# Mutating a nanobody against a cupin domain protein

The surface this nanobody covers is built from short stretches of strand, a piece of helix and a loop, with aromatic and aliphatic side chains set among acidic ones. It belongs to an (S)-ureidoglycine aminohydrolase cupin domain-containing protein from Gammaproteobacteria. All structures and binding effects here are computed, not measured, and may be mistaken.

Target sequence, possibly one domain of the protein: MMLKLNTPITLDQLDSWGTVVDLGSTIVEGDANAYGKFTLGTPDQPSSGGYFGVTKSIFRMTYPFSEQATVVKGQVTLTNEDTGEKWTFKEGDSWIVEKGTKVLWQVDTDYFIKHYFSAN

Starting nanobody: QVQLQESGGGLVQPGGSLRLSCAASGDISSLLAMGWYRQSPGKQRELVATISSGGTTKHVYSVKGRFTISRENAKNAWYLQMNSLKPEDTGVYYCHALDKYFRGSWGQGTQVTVSS

Co-folded model of the target and the binder:
């Protein structure tokens, strides 16, 4: 299977996943409404991929898998709470994060969308 | 976490049809994705089709136009309509569901055999 990933994508093209609390995160600020659509498998499997979207917010999570992600829309500032490292990512920027990393998410724009690939 | 039970497998001739059903016990309103996978002899389990919580369907190329996934929320069930069956479609078919906590659940599988 080969899938072309659409870069012009909006939240209304994604499914509602409730809030980031429903996904196991802790909200610090904002509503943090979550959205997603899987592009390869599902996150319970050895590898998966998908779109994840979220509205302007601040929240904490511990990564349940290792991830490569690329920003499709908007801007996010991520803090690795284990090390203090902090980076701002905008459209076209990417990151890699290991399973178990504690991350503070600050969604800087009205909404944010990434595409990710994950491995367990 | 939901429990899943498949039904509708069997022996069919090439060109025939089968309809697989997956019944979920528990609250399927928490599910983010539902799907069908298959495992042919000597091969790894592979995706066949998925349907999202929003109703978006996806089928792998080898079954596109022949198989159709659908969902019936009132019955906590989803289905795989399998038309124009070929010998290469032979295998054990598993239903799968992903909940909002990213936990996966699998059925025990139903055998589909396509043989003349």

Numbering runs sequentially along each chain, with no antibody scheme. On the target, Asp15, Trp17 and Phe38 lie in strands, Asp22 and Leu23 in a helix, and Thr42 through Gln45 in a loop. The binder meets them mainly with its variable loops, CDR1, CDR2 and CDR3.

Each round mutates the baseline, meaning the best design so far, and is compared with it. Mutations always refer to the binder.

## Round 1: p.Phe102Val

Phe102, in CDR3, packs against the target's Trp17, Leu23, Pro43 and Phe65. With valine there, affinity will probably fall sharply. No reliable pose emerges, so there are no new contacts to inspect. Valine is hydrophobic but probably too short to span this patch. The baseline keeps phenylalanine.

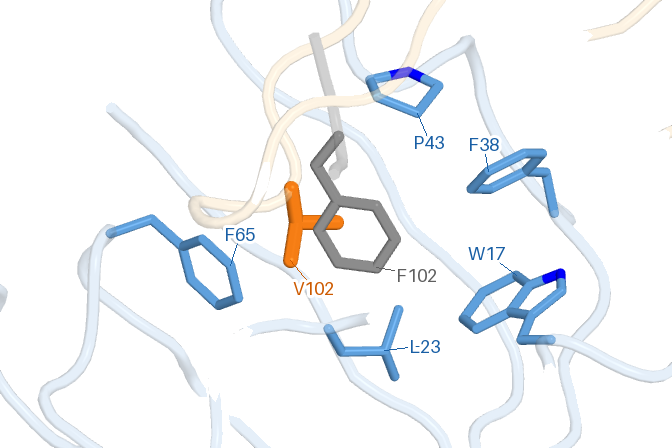
Close-up of p.Phe102Val (old side chain gray, new orange) with the target's Trp17, Leu23, Pro43 and Phe65 in blue. These views use one predicted model apiece and draw its polar contacts as dashes; a bond that most other predictions lack is treated as absent in the text.

## Round 2: p.Ala33Thr

Ala33, in CDR1, rests on the target's Phe38. The prediction for threonine is no real departure from the baseline. Thr33 still rests on Phe38, suggesting room for a slightly larger side chain but little reward for it. Alanine stays.

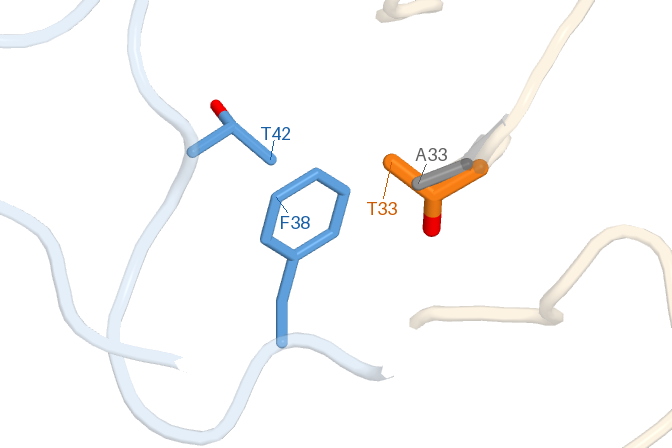
Close-up of p.Ala33Thr with the target's Phe38 and Thr42.

## Round 3: p.Leu32Phe and p.Phe102Gln

Leu32, in CDR1, sits against the target's Trp17 and Phe38, and Phe102 shares Trp17 with it. With phenylalanine at 32 and glutamine at 102, the modelled binder falls far short of the baseline. Its placement becomes uncertain. Putting a polar amide in the hydrophobic patch could explain this, but the bulkier residue at 32 may contribute. Neither is kept.

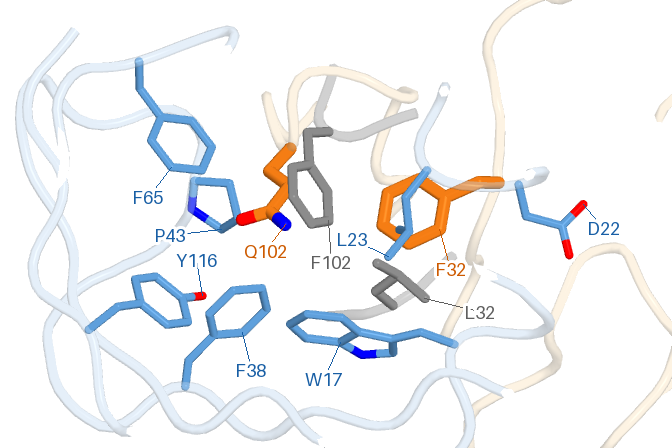
Close-up of p.Leu32Phe and p.Phe102Gln with target residues including Trp17, Leu23, Phe38 and Pro43.

## Round 4: p.Leu32Ser

Here Leu32 alone changes, trading the side chain that touches the target's Trp17 and Phe38 for serine. The probable effect on binding is severe impairment. No dependable complex is predicted. Serine is small and polar, and likely leaves those aromatic rings poorly covered. Leucine stays.

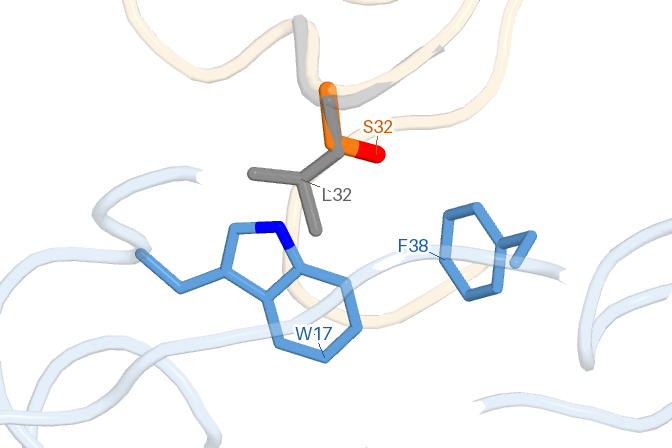
Close-up of p.Leu32Ser, overlaid on the earlier design's pose, with the target's Trp17 and Phe38.

## Round 5: p.Gly54Tyr

Gly54, in CDR2, only grazes the target's Asp15. Tyrosine likely makes this a much looser binder than the baseline. The pose is unresolved, and so faint an original contact explains little. The ring may not fit, or the loop may need backbone angles that glycine adopts most easily. Glycine is retained.

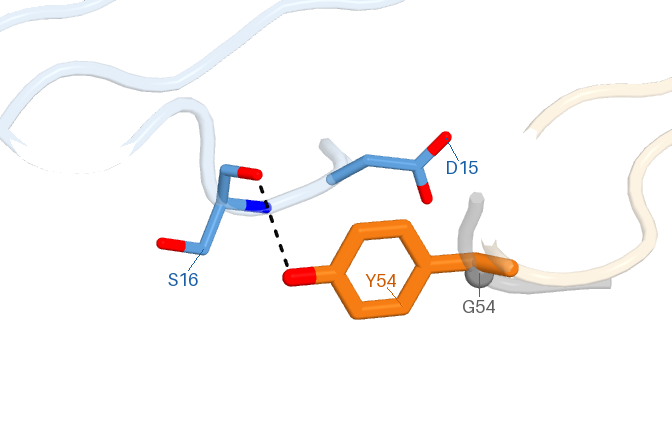
Close-up of p.Gly54Tyr with the target's Asp15 and Ser16.

## Round 6: p.Leu98Asn

Leu98, in CDR3, lies against the target's Phe38, Thr42, Pro43 and Asp44. If it becomes asparagine, affinity is expected to drop steeply. The variant cannot be placed with confidence. Asparagine is close to leucine in size, which points to polarity as the problem: a buried amide needs hydrogen-bond partners. The mutation is dropped.

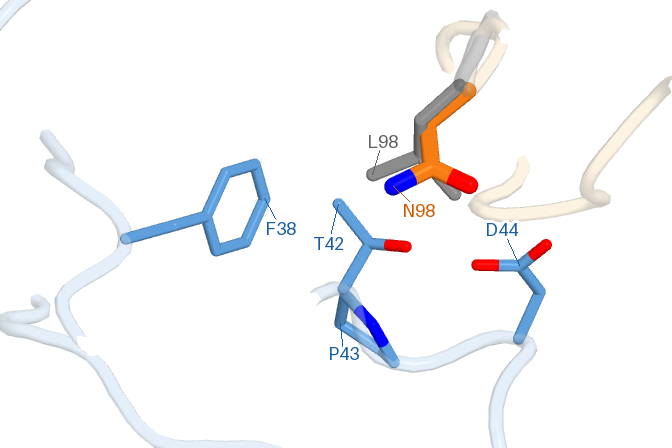
Close-up of p.Leu98Asn, overlaid on the earlier pose, with the target's Phe38, Thr42, Pro43 and Asp44.

## Round 7: p.Leu32Ile and p.Lys58Thr

Leu32 covers the target's Trp17 and Phe38, while Lys58, in CDR2, hydrogen-bonds to the backbone of the target's Phe38 and Thr39. For isoleucine and threonine together, the predicted affinity is a decline from the baseline.

Ile32 merely brushes Trp17 and Leu23, and Thr58 only skims Phe38. A new hydrogen bond from the binder's Gly104 backbone to the target's Asp44 apparently fails to compensate. Isoleucine branches closer to the backbone than leucine, and threonine lacks lysine's reach, so either could be responsible. Both are set aside.

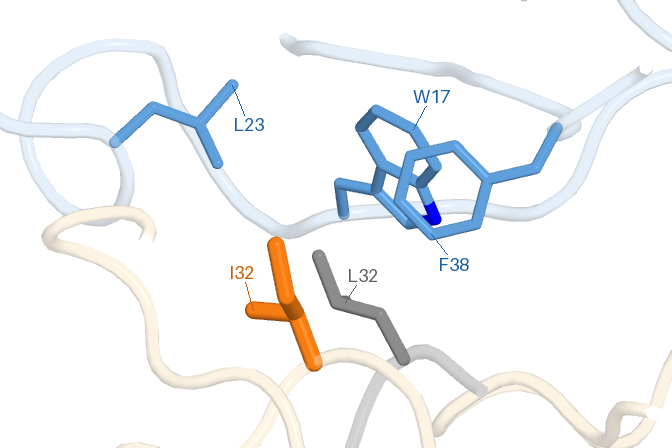
Close-up of p.Leu32Ile with the target's Trp17, Leu23 and Phe38.

## Round 8: p.Lys58Leu and p.Gly104Arg

Lys58 bonds to the target's backbone at Phe38 and Thr39, and Gly104, in CDR3, lightly touches the target's Asp44. With leucine and arginine in their places, the computed binding is far poorer than the baseline's. There is no trustworthy pose. Leucine's side chain cannot hydrogen-bond and arginine adds much bulk, but this round cannot separate those effects. Neither carries forward.

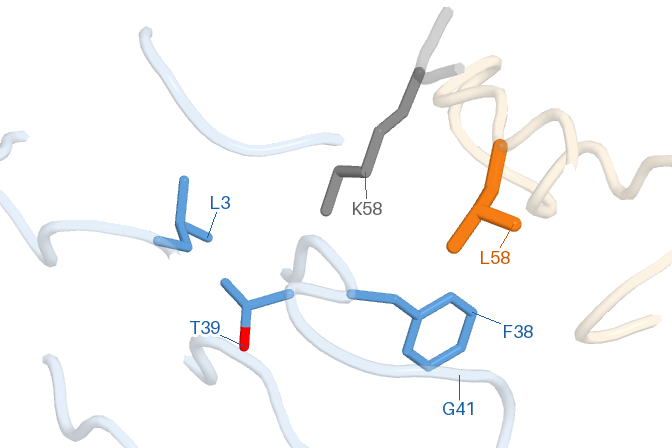
Close-up of p.Lys58Leu with the target's Leu3, Phe38, Thr39 and Gly41.

## Round 9: p.His96Thr and p.Lys100His

In CDR3, His96 packs on the target's Thr42 and hydrogen-bonds to its Asp44, while Lys100 lies against the target's Asp22 and forms a salt bridge with it. Threonine at 96 with histidine at 100 is a probable heavy loss for binding. The binder's position is left in doubt. Both replacements are shorter, and histidine is mostly uncharged at neutral pH, so either aspartate may lose its partner. The baseline stands.

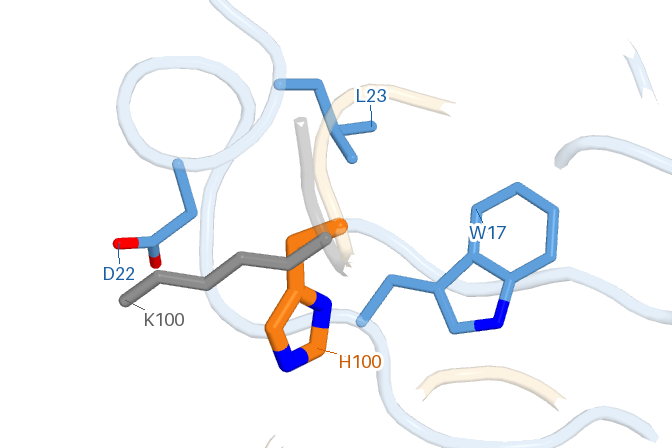
Close-up of p.Lys100His, overlaid on the earlier pose, with the target's Trp17, Asp22 and Leu23.

## Round 10: p.Phe102Asp

Phe102, whose ring meets the target's Trp17, Leu23, Pro43 and Phe65, now becomes aspartate. This likely loosens binding greatly. No convincing pose results, and burying a charge here would be costly. Valine, glutamine and aspartate all lack the large nonpolar face that this patch seems to need. Phenylalanine remains.

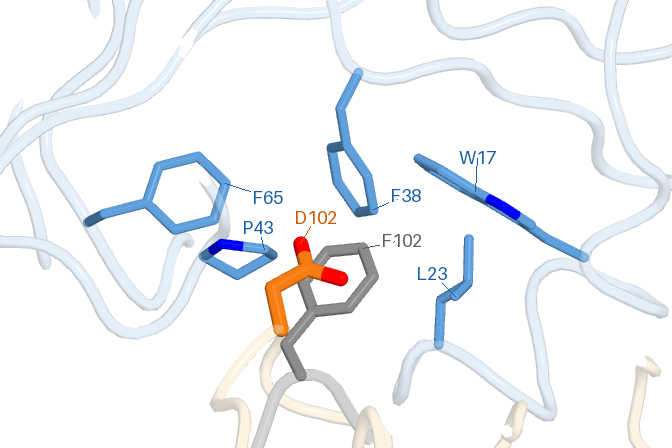
Close-up of p.Phe102Asp with the target's Trp17, Leu23, Pro43 and Phe65.

## Round 11: p.Ser53Thr and p.Gly104Leu

Ser53, in CDR2, is in slight contact with the target's Asp15 and Ser16, as Gly104 is with its Asp44. Given threonine and leucine at these positions, affinity will probably decrease sharply. The predicted complex is unreliable. Leucine in place of glycine is the more drastic change and the likelier cause, though it is not tested alone. Both are discarded.

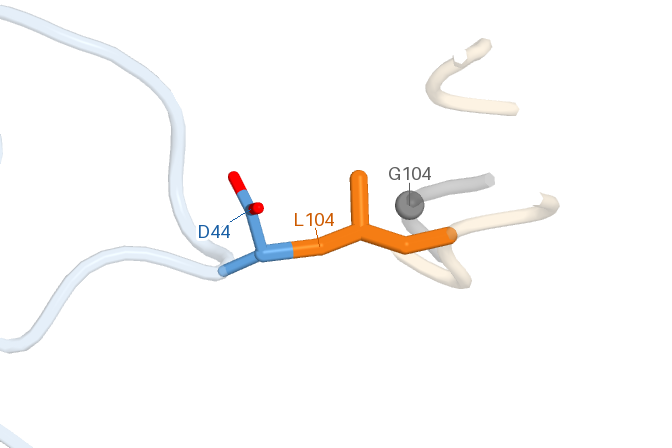
Close-up of p.Gly104Leu with the target's Asp44.

## Round 12: p.Leu32Phe and p.Ser53Glu

Leu32 leans on the target's Trp17 and Phe38, and Ser53 skirts its Asp15 and Ser16. Phenylalanine and glutamate together bring a steep predicted decline from the baseline. No pose can be trusted. The larger ring may crowd the target's aromatics, glutamate may repel Asp15, or both. The baseline is unchanged.

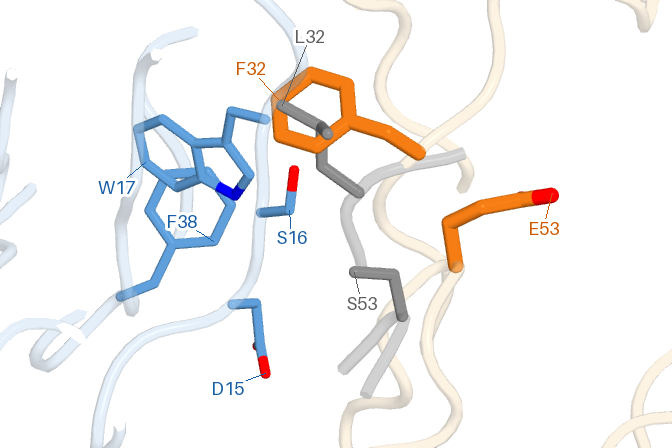
Close-up of p.Leu32Phe and p.Ser53Glu with the target's Asp15, Ser16, Trp17 and Phe38.

## Round 13: p.Ala33Gly

Glycine removes the methyl group that Ala33 sets against the target's Phe38. With it in place, the binder is predicted to underperform the baseline badly. Its placement is unclear. Since threonine is tolerated, this position probably needs at least a small side chain, to touch Phe38 or to steady the backbone. Alanine is kept.

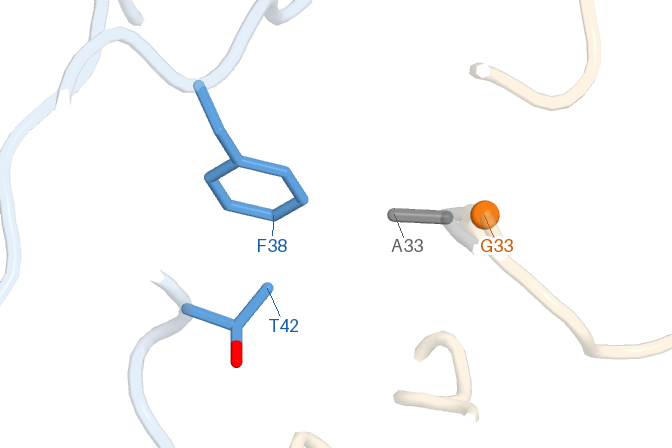
Close-up of p.Ala33Gly, overlaid on the earlier pose, with the target's Phe38 and Thr42.

## Round 14: p.Gly104Arg

Gly104, just within reach of the target's Asp44, becomes arginine with no accompanying mutation. The expected effect on binding is a large impairment. No credible pose appears, despite the opposite charges. Lack of room or an altered CDR3 shape may outweigh any attraction, and this mutation alone could account for round 8. Glycine stays.

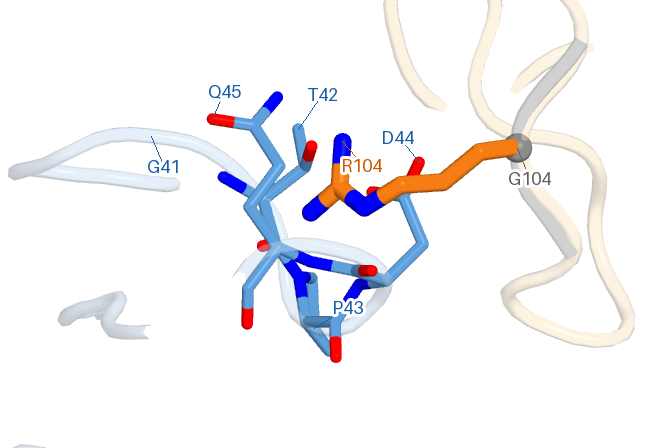
Close-up of p.Gly104Arg, overlaid on the earlier pose, with the target's Gly41 through Gln45.

## Round 15: p.Lys100Arg

Lys100 packs against the target's Asp22 and makes a salt bridge to it. Arginine likely makes this a much tighter binder than the baseline.

Arg100 still packs against Asp22, but the modelled salt bridge is gone. Elsewhere, the binder's Ser53 gains a hydrogen bond to the target's Trp17, and the binder's Tyr101 settles against the target's Leu23 and Gly24. Lys58 loses its bond to the Thr39 backbone. The contact at position 100 does not itself explain the gain; arginine's broader tip may shift the binder toward a better overall fit. This design becomes the baseline.

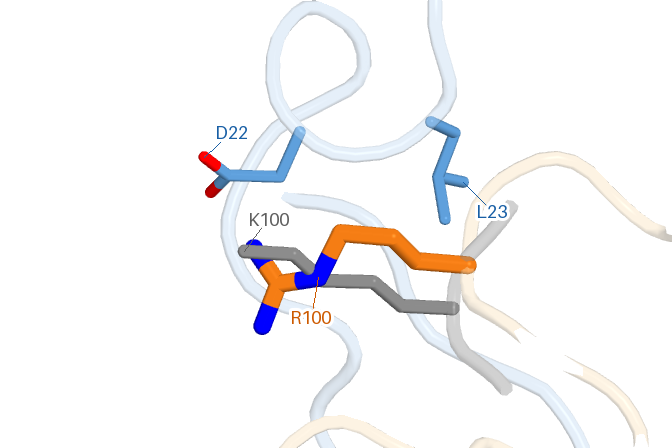
Close-up of p.Lys100Arg with the target's Asp22 and Leu23.

## Round 16: p.Gly104Asn

In the baseline carrying Arg100, Gly104 still only grazes the target's Asp44. With asparagine there, affinity will probably fall a long way. The pose becomes uncertain. Charged, nonpolar and now neutral polar replacements have all fared poorly in prediction, suggesting that glycine's small size or backbone freedom is what matters. It is retained.

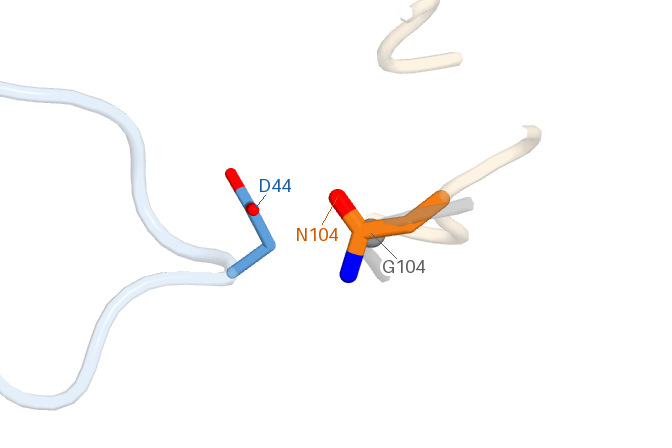
Close-up of p.Gly104Asn with the target's Asp44.

## Round 17: p.Ser53Arg and p.Tyr101Leu

Ser53 now hydrogen-bonds to the target's Trp17, and Tyr101, in CDR3, lies on the target's Leu23 and Gly24. For arginine and leucine together, the prediction is improved affinity over the baseline.

Arg53 packs against Trp17 in place of the hydrogen bond, and Leu101 keeps Leu23 but gives up Gly24. Arginine often lies favorably against aromatic rings, and its charge may suit the nearby Asp15, while leucine is a natural nonpolar partner for Leu23. The gain cannot be assigned to either alone. Both join Arg100 in the new baseline.

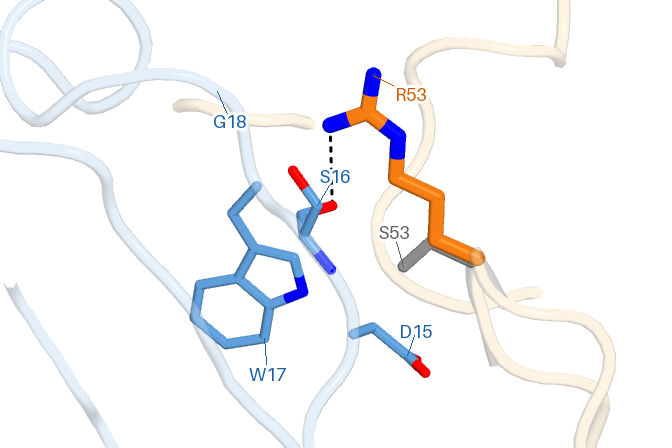
Close-up of p.Ser53Arg with the target's Asp15, Ser16, Trp17 and Gly18.

## Round 18: p.Leu32Phe and p.Ser52Leu

Leu32 contacts the target's Trp17 and Phe38, and Ser52, in CDR2, hydrogen-bonds to the target's Asp15. With phenylalanine and leucine in place, the modelled binder trails the baseline by a wide margin. No secure pose is found. Leucine cannot replace serine's hydroxyl, and phenylalanine may be too bulky, although it is never tested alone. Neither is adopted.

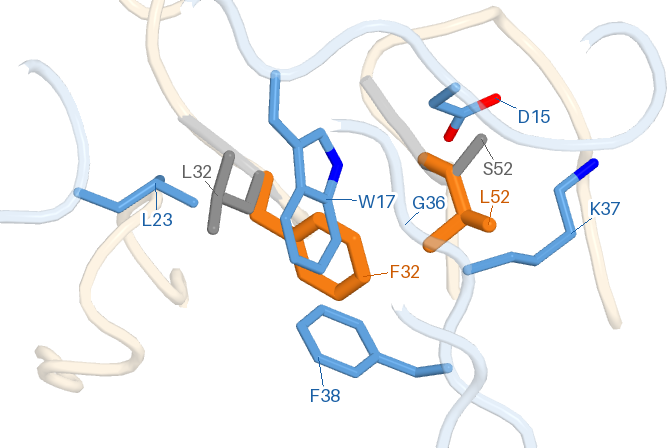
Close-up of p.Leu32Phe and p.Ser52Leu, overlaid on the earlier pose, with target residues including Asp15, Trp17 and Phe38.

## The final design

The best design comes from round 17 and carries p.Ser53Arg, p.Lys100Arg and p.Tyr101Leu. It is predicted to bind far better than the starting nanobody.

Final sequence: QVQLQESGGGLVQPGGSLRLSCAASGDISSLLAMGWYRQSPGKQRELVATISRGGTTKHVYSVKGRFTISRENAKNAWYLQMNSLKPEDTGVYYCHALDRLFRGSWGQGTQVTVSS

In its confidently modelled interface, the binder's Gly54 backbone hydrogen-bonds to the target's Asp15, and its Thr56 to the target's Lys37. Framework residue Tyr37 keeps its starting hydrogen bond to the target's Gln45. Phe102 still covers Trp17, Leu23 and Pro43, but no longer packs on Phe65.

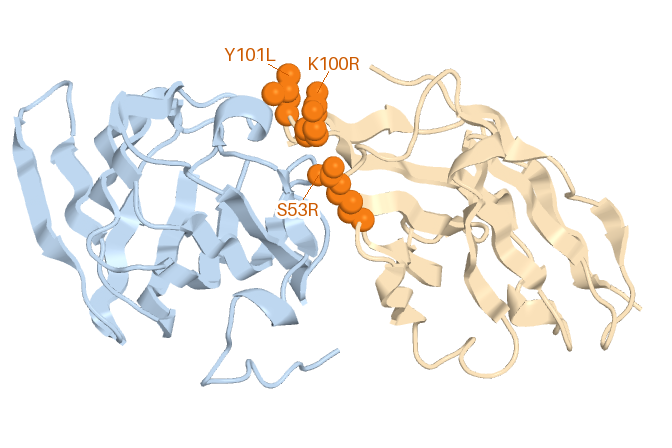
The final complex, with the target pale blue, the binder pale orange and side chains that differ from the start as orange spheres.

## What this target wants

The predictions favor close nonpolar cover for the target's Trp17, Leu23, Phe38 and Pro43. On the binder, that means phenylalanine at 102, leucine at 32 and 98, and alanine or threonine at 33. Arginine at 100, beside the target's Asp22, gives the clearest predicted gain, and arginine at 53 with leucine at 101 adds to it as a pair.

Around this core, the predictions favor keeping the binder's hydrogen bonds from Ser52, Lys58 and His96, though these residues are changed only alongside others. They disfavor smaller or polar replacements at 32, 98 and 102, glycine at 33, tyrosine at 54, and every side chain tried at 104, even though the glycines at 54 and 104 start with almost no target contact.